Scientist: The target is a nitrogen fixation protein from Cereibacter changlensis: MRFAVASQNFRTVTGHAGKTRRFLVFEATTGLPPQEVERFDLPKDQSIHAFRGDGPHPLDSVGVVIAASAGDGFIRRMAARGVVAVATAETDPALAVSGYLAGTLSPEAPHEHDDAEEACGCAQG

The starting minibinder is: QIKITPIQAHEMARLFRKHGIRIGIYYRGGKFKFLFSRDKRKRKEQLRSLKRLKKKLKKKGKISKEQLRIIRKIILELKEEIKKDQ

Structure prediction before any mutation:
Amino acid sequence: MRFAVASQNFRTVTGHAGKTRRFLVFEATTGLPPQEVERFDLPKDQSIHAFRGDGPHPLDSVGVVIAASAGDGFIRRMAARGVVAVATAETDPALAVSGYLAGTLSPEAPHEHDDAEEACGCAQG
Amino acid sequence: QIKITPIQAHEMARLFRKHGIRIGIYYRGGKFKFLFSRDKRKRKEQLRSLKRLKKKLKKKGKISKEQLRIIRKIILELKEEIKKDQ
Repeated sequence: MRFAVASQNFRTVTGHAGKTRRFLVFEATTGLPPQEVERFDLPKDQSIHAFRGDGPHPLDSVGVVIAASAGDGFIRRMAARGVVAVATAETDPALAVSGYLAGTLSPEAPHEHDDAEEACGCAQG
Repeated sequence: QIKITPIQAHEMARLFRKHGIRIGIYYRGGKFKFLFSRDKRKRKEQLRSLKRLKKKLKKKGKISKEQLRIIRKIILELKEEIKKDQ
């Protein structure tokens, strides 16, 4: 199974899944260490926030997207693509993947500071 | 009370995509949650689609006991969400 981990610095799990253009991509199977197999560094117009088409998207190649936060708009767009969205306080990308598969992934920090609000004008749904 | 595993969530997300059901599946606060449409009319459509899928899969014998439990849980939660609209 393939996992995309939102990572602006390509080292830690970072923030806003809908706006993030950079992902570490892991291939992982239960009981085996996750292996980084690819990196996405998407053009500005191909973040999920900015992506306007119904056509193919690089995130279609994964079953799960992991980030520090994920807004409702992002979750809905992932639903149309059959992708599960995951929010976590875990900062290590490989540990986030293995922890998710093991059912031990740390919960995200309290949701009081989610910057995934609709203030950016992405009202197209 | 049903605990959903990562594999079950992934399978359900793919099942929904295959059948055109746009219910979000996400992991937040240490558990899996479901995201329904913002629009009341569309939530009622989602409910009808879920019930139809459940019937179809039961009739064809293509649903596991665990998948059935998860779909029933989602149906109950969506019914409660529809009630909260007013």

Structures and binding changes here are all computed, reflecting how a prediction rates each variant's interface, with nothing measured.

What happens with the binder edits G24M and Y27W? Loop residue G24 grazes target I75 and A79, while Y27, in the first strand, pairs with the backbone of target A85 and A87 and rests against V86, Y100 and L105.

Colleague: This mutant ranks far worse than the start, which remains our reference. M24 meets target A79 and W27 reaches P107, but the binder shifts, losing backbone bonds from its W27 to target A87 and its I25 to A85. Added bulk at either position may disrupt the strand pairing.

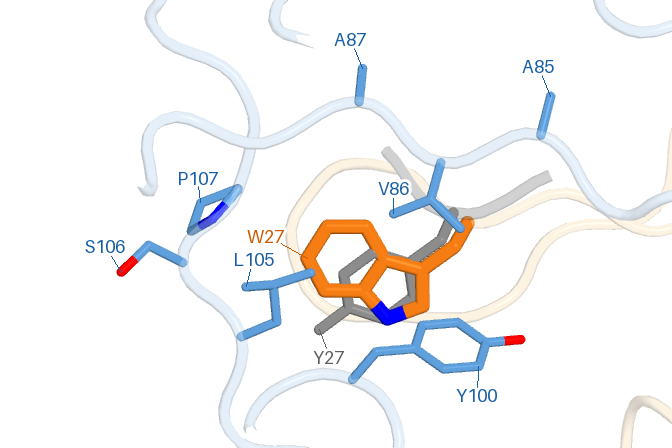
Y27W near target V86, Y100, L105 and P107, with the old side chain gray, the new one orange and target residues blue. Dashes in these pictures mark polar contacts in a single prediction; only those that persist from model to model count as bonds in the text.

Scientist: What about P6I? In the binder's first helix, P6 lies against target Y100 and L101.

Colleague: A much weaker binder is expected. Isoleucine keeps both partners, and binder H10 even gains contacts, though R28 slips off target E108. These changes hardly explain the drop; perhaps proline's compact, rigid ring matters.

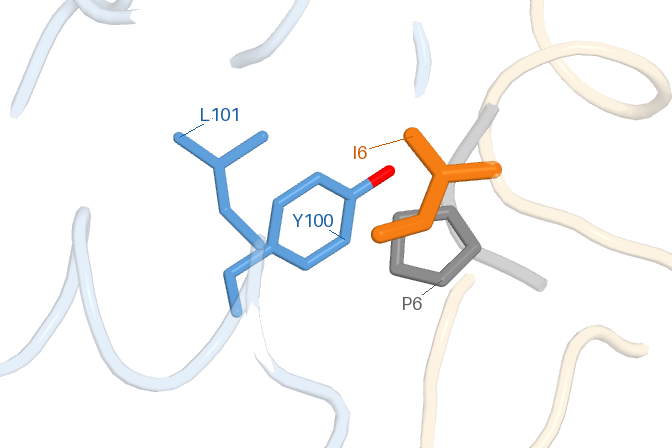
P6I beside target Y100 and L101.

Scientist: And R22F, where a loop arginine touches target A80?

Colleague: The ranking hardly moves, so R22 stays. Phenylalanine touches the same alanine, suggesting that the charge adds little here.

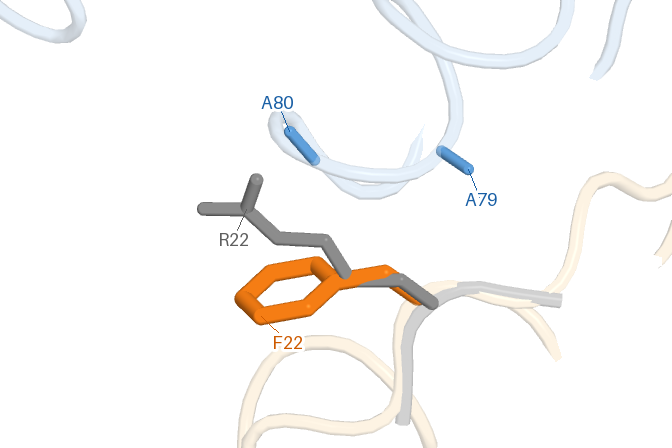
R22F beside target A79 and A80.

Scientist: L35E changes a loop leucine lying across target D72, I75 and R76. How does it fare?

Colleague: It ranks worse. Glutamate forms a salt bridge with target R76 but sits near the negative D72, and binder F36 loses its backbone bond to R76. Repulsion and poorer hydrophobic cover for I75 probably outweigh the new bridge.

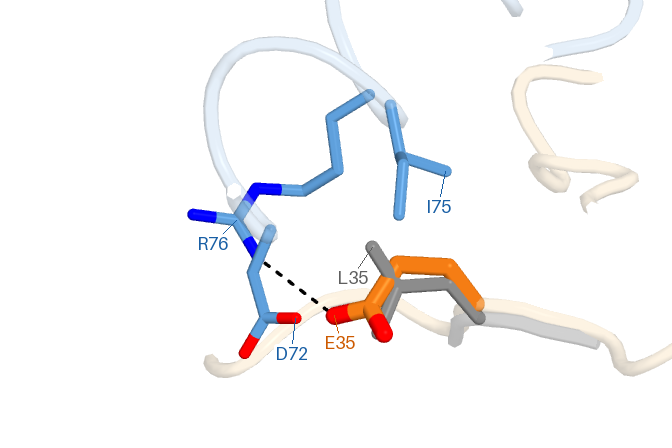
L35E with target D72, I75 and R76.

Scientist: Suppose we combine R17K and G24P. In the first helix, R17 touches target R81 and G82 and hydrogen-bonds to R81's backbone; G24 only brushes I75 and A79.

Colleague: That ranks better, and both edits enter the reference. K17 keeps its neighbors without the hydrogen bond, while P24 nestles against target I75, R76 and A79. Backbone bonds from binder I25 and F36 disappear, as does R22's contact. Proline plausibly fills space and stiffens the loop, but neither edit can be credited alone.

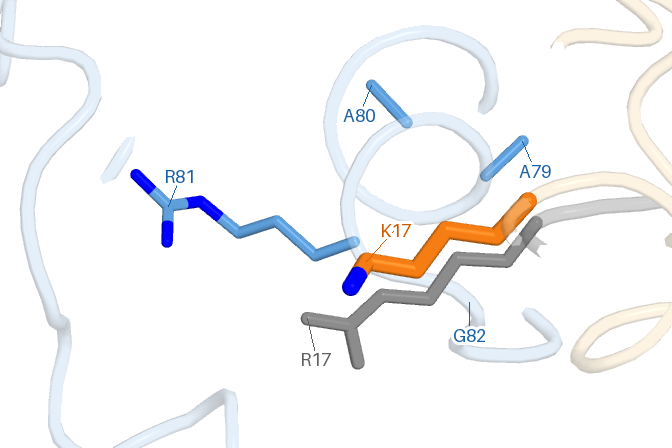
R17K near target A80, R81 and G82.

Scientist: How about H10V, also in the first helix? The histidine touches target M1.

Colleague: The mutant is expected to be a stronger binder and becomes the reference. V10 contacts target M1 and G63. Binder Y27 leaves target Y100, but P6 and G29 gain backbone bonds to Y100 and E108, and R28 forms a salt bridge with D72. A smaller, nonpolar side chain may let the whole interface settle.

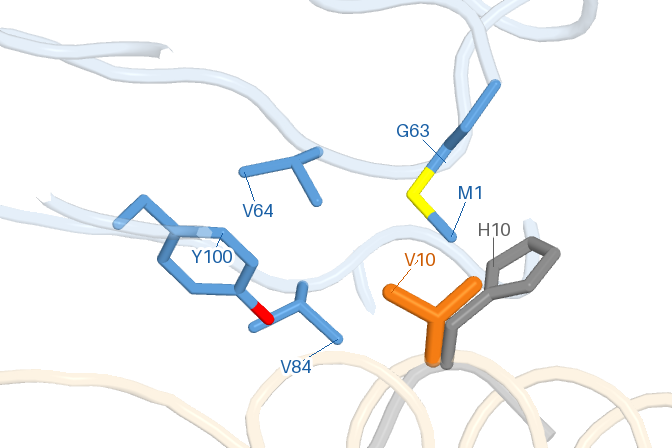
H10V among target M1, G63, V64 and V84.

Scientist: What does Y27F do? Besides its strand pairing, Y27 now touches target V86 and L105 and hydrogen-bonds to L105's backbone.

Colleague: It ranks about level, leaving the reference unchanged. Phenylalanine preserves the pairing and both packing partners, so the hydroxyl seems dispensable.

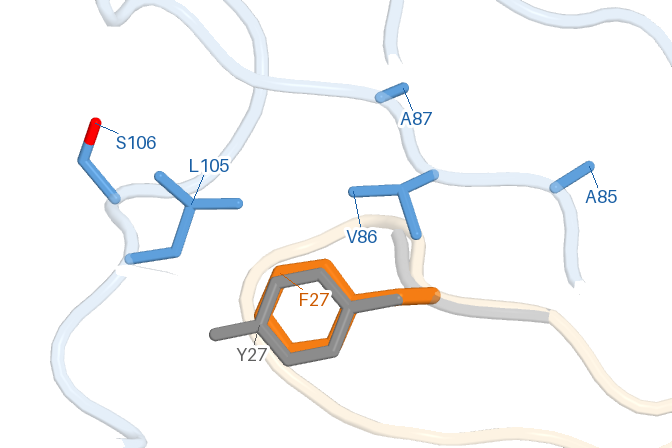
Y27F beside target A85, V86, A87 and L105.

Scientist: And R28Q? This strand arginine bonds to target A70's backbone, forms the salt bridge with D72 and leans on E108.

Colleague: No real change is predicted, and R28 stays. Glutamine retains only the A70 bond, which suggests that the salt bridge is optional.

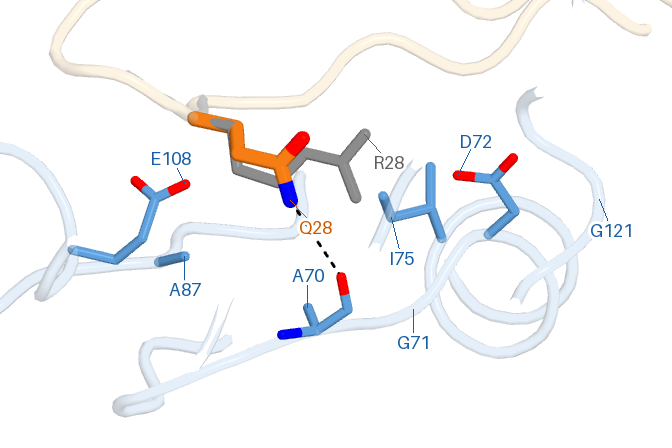
R28Q near target A70, D72 and E108.

Scientist: Take P6E with P24A. P6 contacts target Y100 and L101, and P24 covers I75, R76 and A79.

Colleague: Together they rank worse. E6 keeps the old contacts and adds target G103, whereas A24 barely reaches I75 and A79. Lost packing at 24 or a charge on the hydrophobic patch at 6 could be responsible.

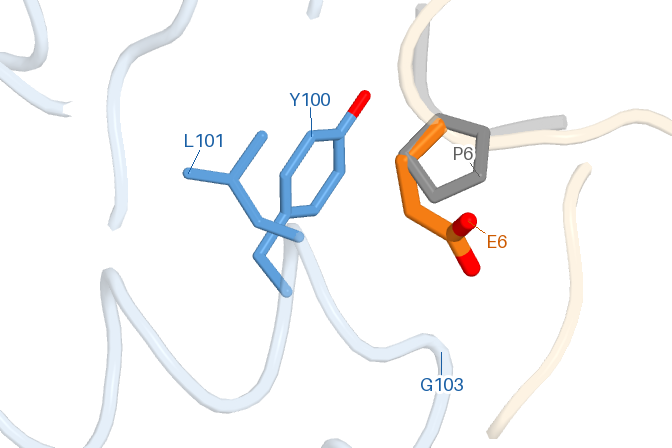
P6E with target Y100, L101 and G103.

Scientist: What if P24A, on that same target helix, accompanies R28H, replacing the arginine that meets target A70, D72 and E108?

Colleague: We expect a weaker binder. A24 holds only target I75. H28 hydrogen-bonds to E108 but gives up A70 and D72, and binder G29 loses its E108 bond. Both mutants carrying P24A fall behind, hinting that the proline matters without isolating it.

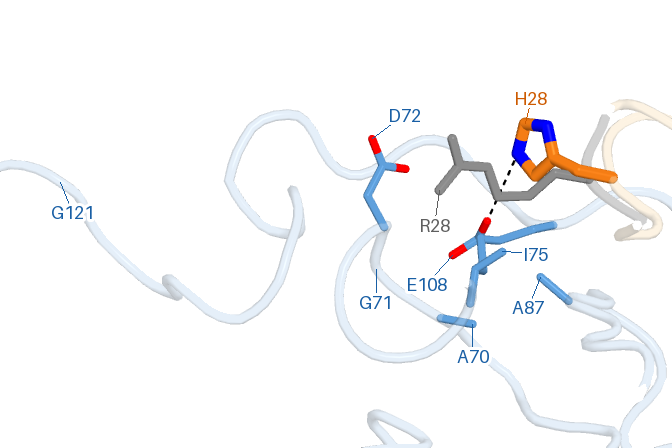
R28H near target A70, D72 and E108.

Scientist: What about K84A, in the binder's third helix? That lysine has no lasting target contact.

Colleague: The ranking is essentially unchanged, as is the reference. Alanine makes no steady contact either, as expected away from the interface.

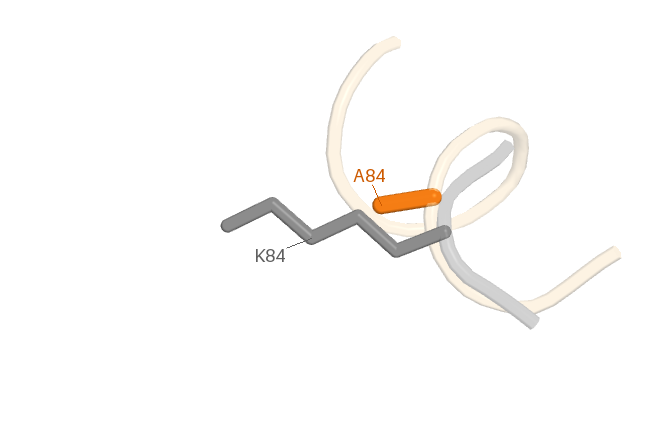
K84A, with no target residue close enough to draw.

Scientist: Consider K17I and F32Y. K17 touches target R81 and G82, and F32, in the second strand, sits against Y100.

Colleague: The pair ranks worse. I17 trades target R81 for A80, and Y32 adds a hydrogen bond to Y100. Meanwhile, binder P6 loses its bond to Y100, and Y27 moves from L105 to Y100. The new hydroxyl may rearrange this aromatic cluster, though I17 could also contribute.

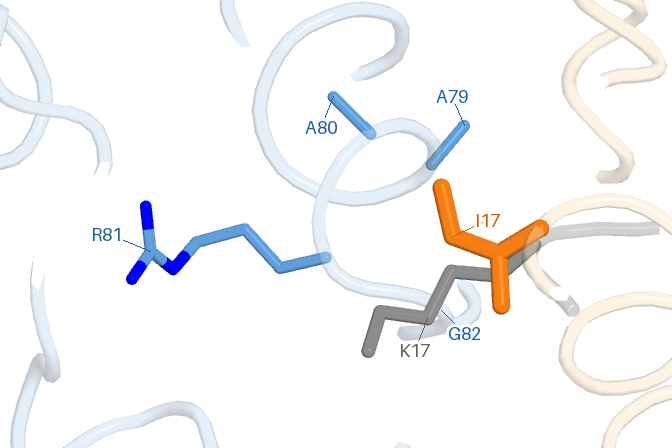
K17I near target A80, R81 and G82.

Scientist: How do I25T and R28E fare? In the first strand, I25 skims target V83, V84 and A85, while R28 engages A70, D72 and E108.

Colleague: Far worse than the reference, in the ranking. T25 still makes only glancing contact, and E28 loses arginine's interactions while placing a negative charge near target E108. Since neutral glutamine is tolerated, repulsion is a likely cause, but the threonine's share is unknown.

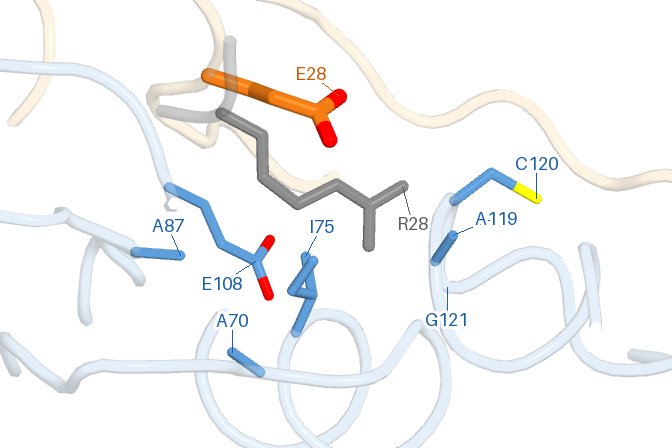
R28E near target A70, A87 and E108.

Scientist: And V10I with G29N? V10 touches target M1 and G63, and loop residue G29 makes a backbone bond to E108.

Colleague: This one is predicted to be a weaker binder. I10 contacts target M1, F3 and V64. N29 loses the backbone bond, and binder R28 lets go of D72 and E108. The loop may need glycine's small size or flexibility.

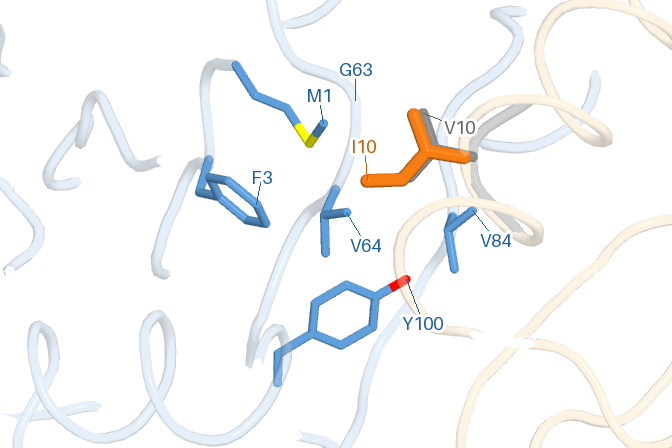
V10I among target M1, F3, G63 and V64.

Scientist: What if V10I, at that M1 and G63 site, comes with R38K? Loop residue R38 has no steady target partner now.

Colleague: It roughly ties, so the reference stands. I10 again reaches target M1, F3 and V64, and K38 stays uninvolved. Isoleucine thus looks tolerable, pointing to G29N as the likelier problem in the previous mutant.

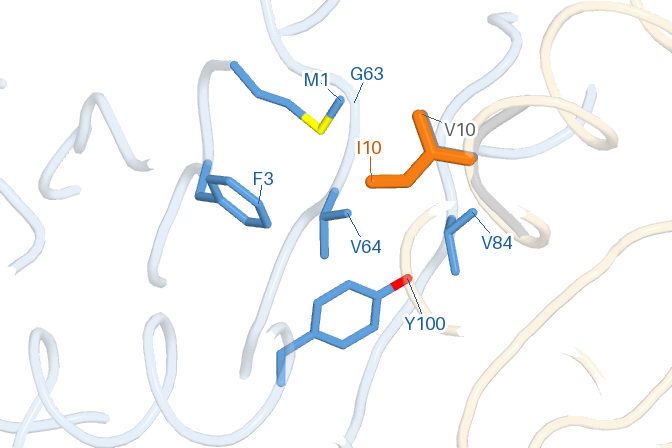
V10I with target M1, F3, V64 and V84.

Scientist: What about I7M and F32R? In the first helix, I7 grazes target M1, T30 and L101, while F32 lies against Y100.

Colleague: A far weaker binder is expected. M7 settles against target M1 and L101, but R32 finds no steady partner, and binder Y27 stops packing against L105. Losing the aromatic contact with Y100 probably hurts, although the edits aren't separated.

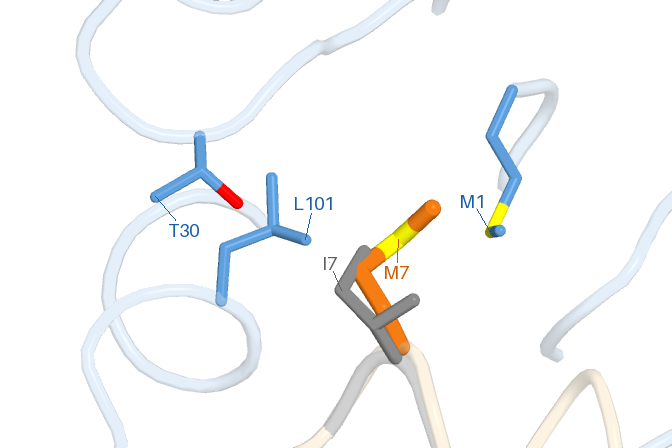
I7M near target M1, T30 and L101.

Scientist: And P6L with P24F? The former proline touches target Y100 and L101, the latter I75, R76 and A79.

Colleague: The mutant ranks far worse. The binder shifts, with L6 leaving target L101 for F3, V64 and V84 while still touching Y100, and F24 lying on A79 and A80. Binder Y27 loses its backbone bonds to A85 and A87. Larger side chains at either site may push the strands out of alignment.

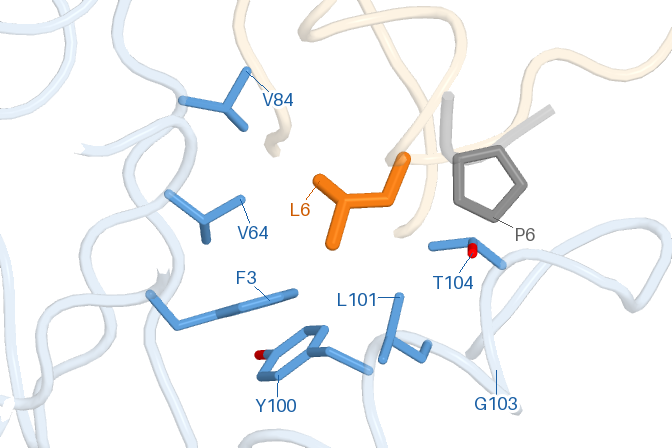
P6L among target F3, V64, V84 and Y100.

Scientist: Which design is best overall?

Colleague: The one carrying H10V, R17K and G24P, which ranks far better than the start and has a confidently predicted interface: QIKITPIQAVEMARLFKKHGIRIPIYYRGGKFKFLFSRDKRKRKEQLRSLKRLKKKLKKKGKISKEQLRIIRKIILELKEEIKKDQ

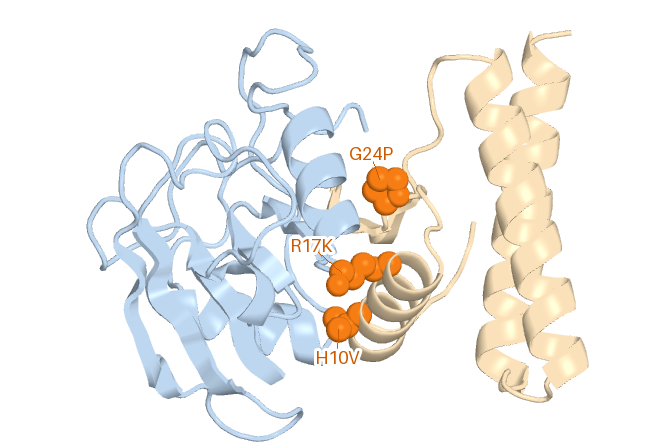
The final complex, with the target pale blue, the binder pale orange and side chains that differ from the start as orange spheres.

Scientist: So what does this target want from a binder?

Colleague: The predictions favor a binder strand paired with target A85 and A87, with tyrosine or phenylalanine at 27 over V86 and L105, and Y26 against I75 and A85. Around it, they prefer compact nonpolar packing: P6 and F32 at target Y100, valine or perhaps isoleucine at 10 near M1, and P24 and L35 on the helix bearing I75. Binder K17 sits by target R81 and G82, though its benefit isn't separable from P24's. At 28, arginine or glutamine can bond to target A70's backbone, and glycine looks safest at 29.

They disfavor replacing P6 and placing acidic side chains near target D72 or E108. Bulk at binder 24, tryptophan at 27 and arginine at 32 also look risky, though that evidence comes from paired edits. Extra contacts offer little predicted benefit when the strand pairing or existing packing is lost.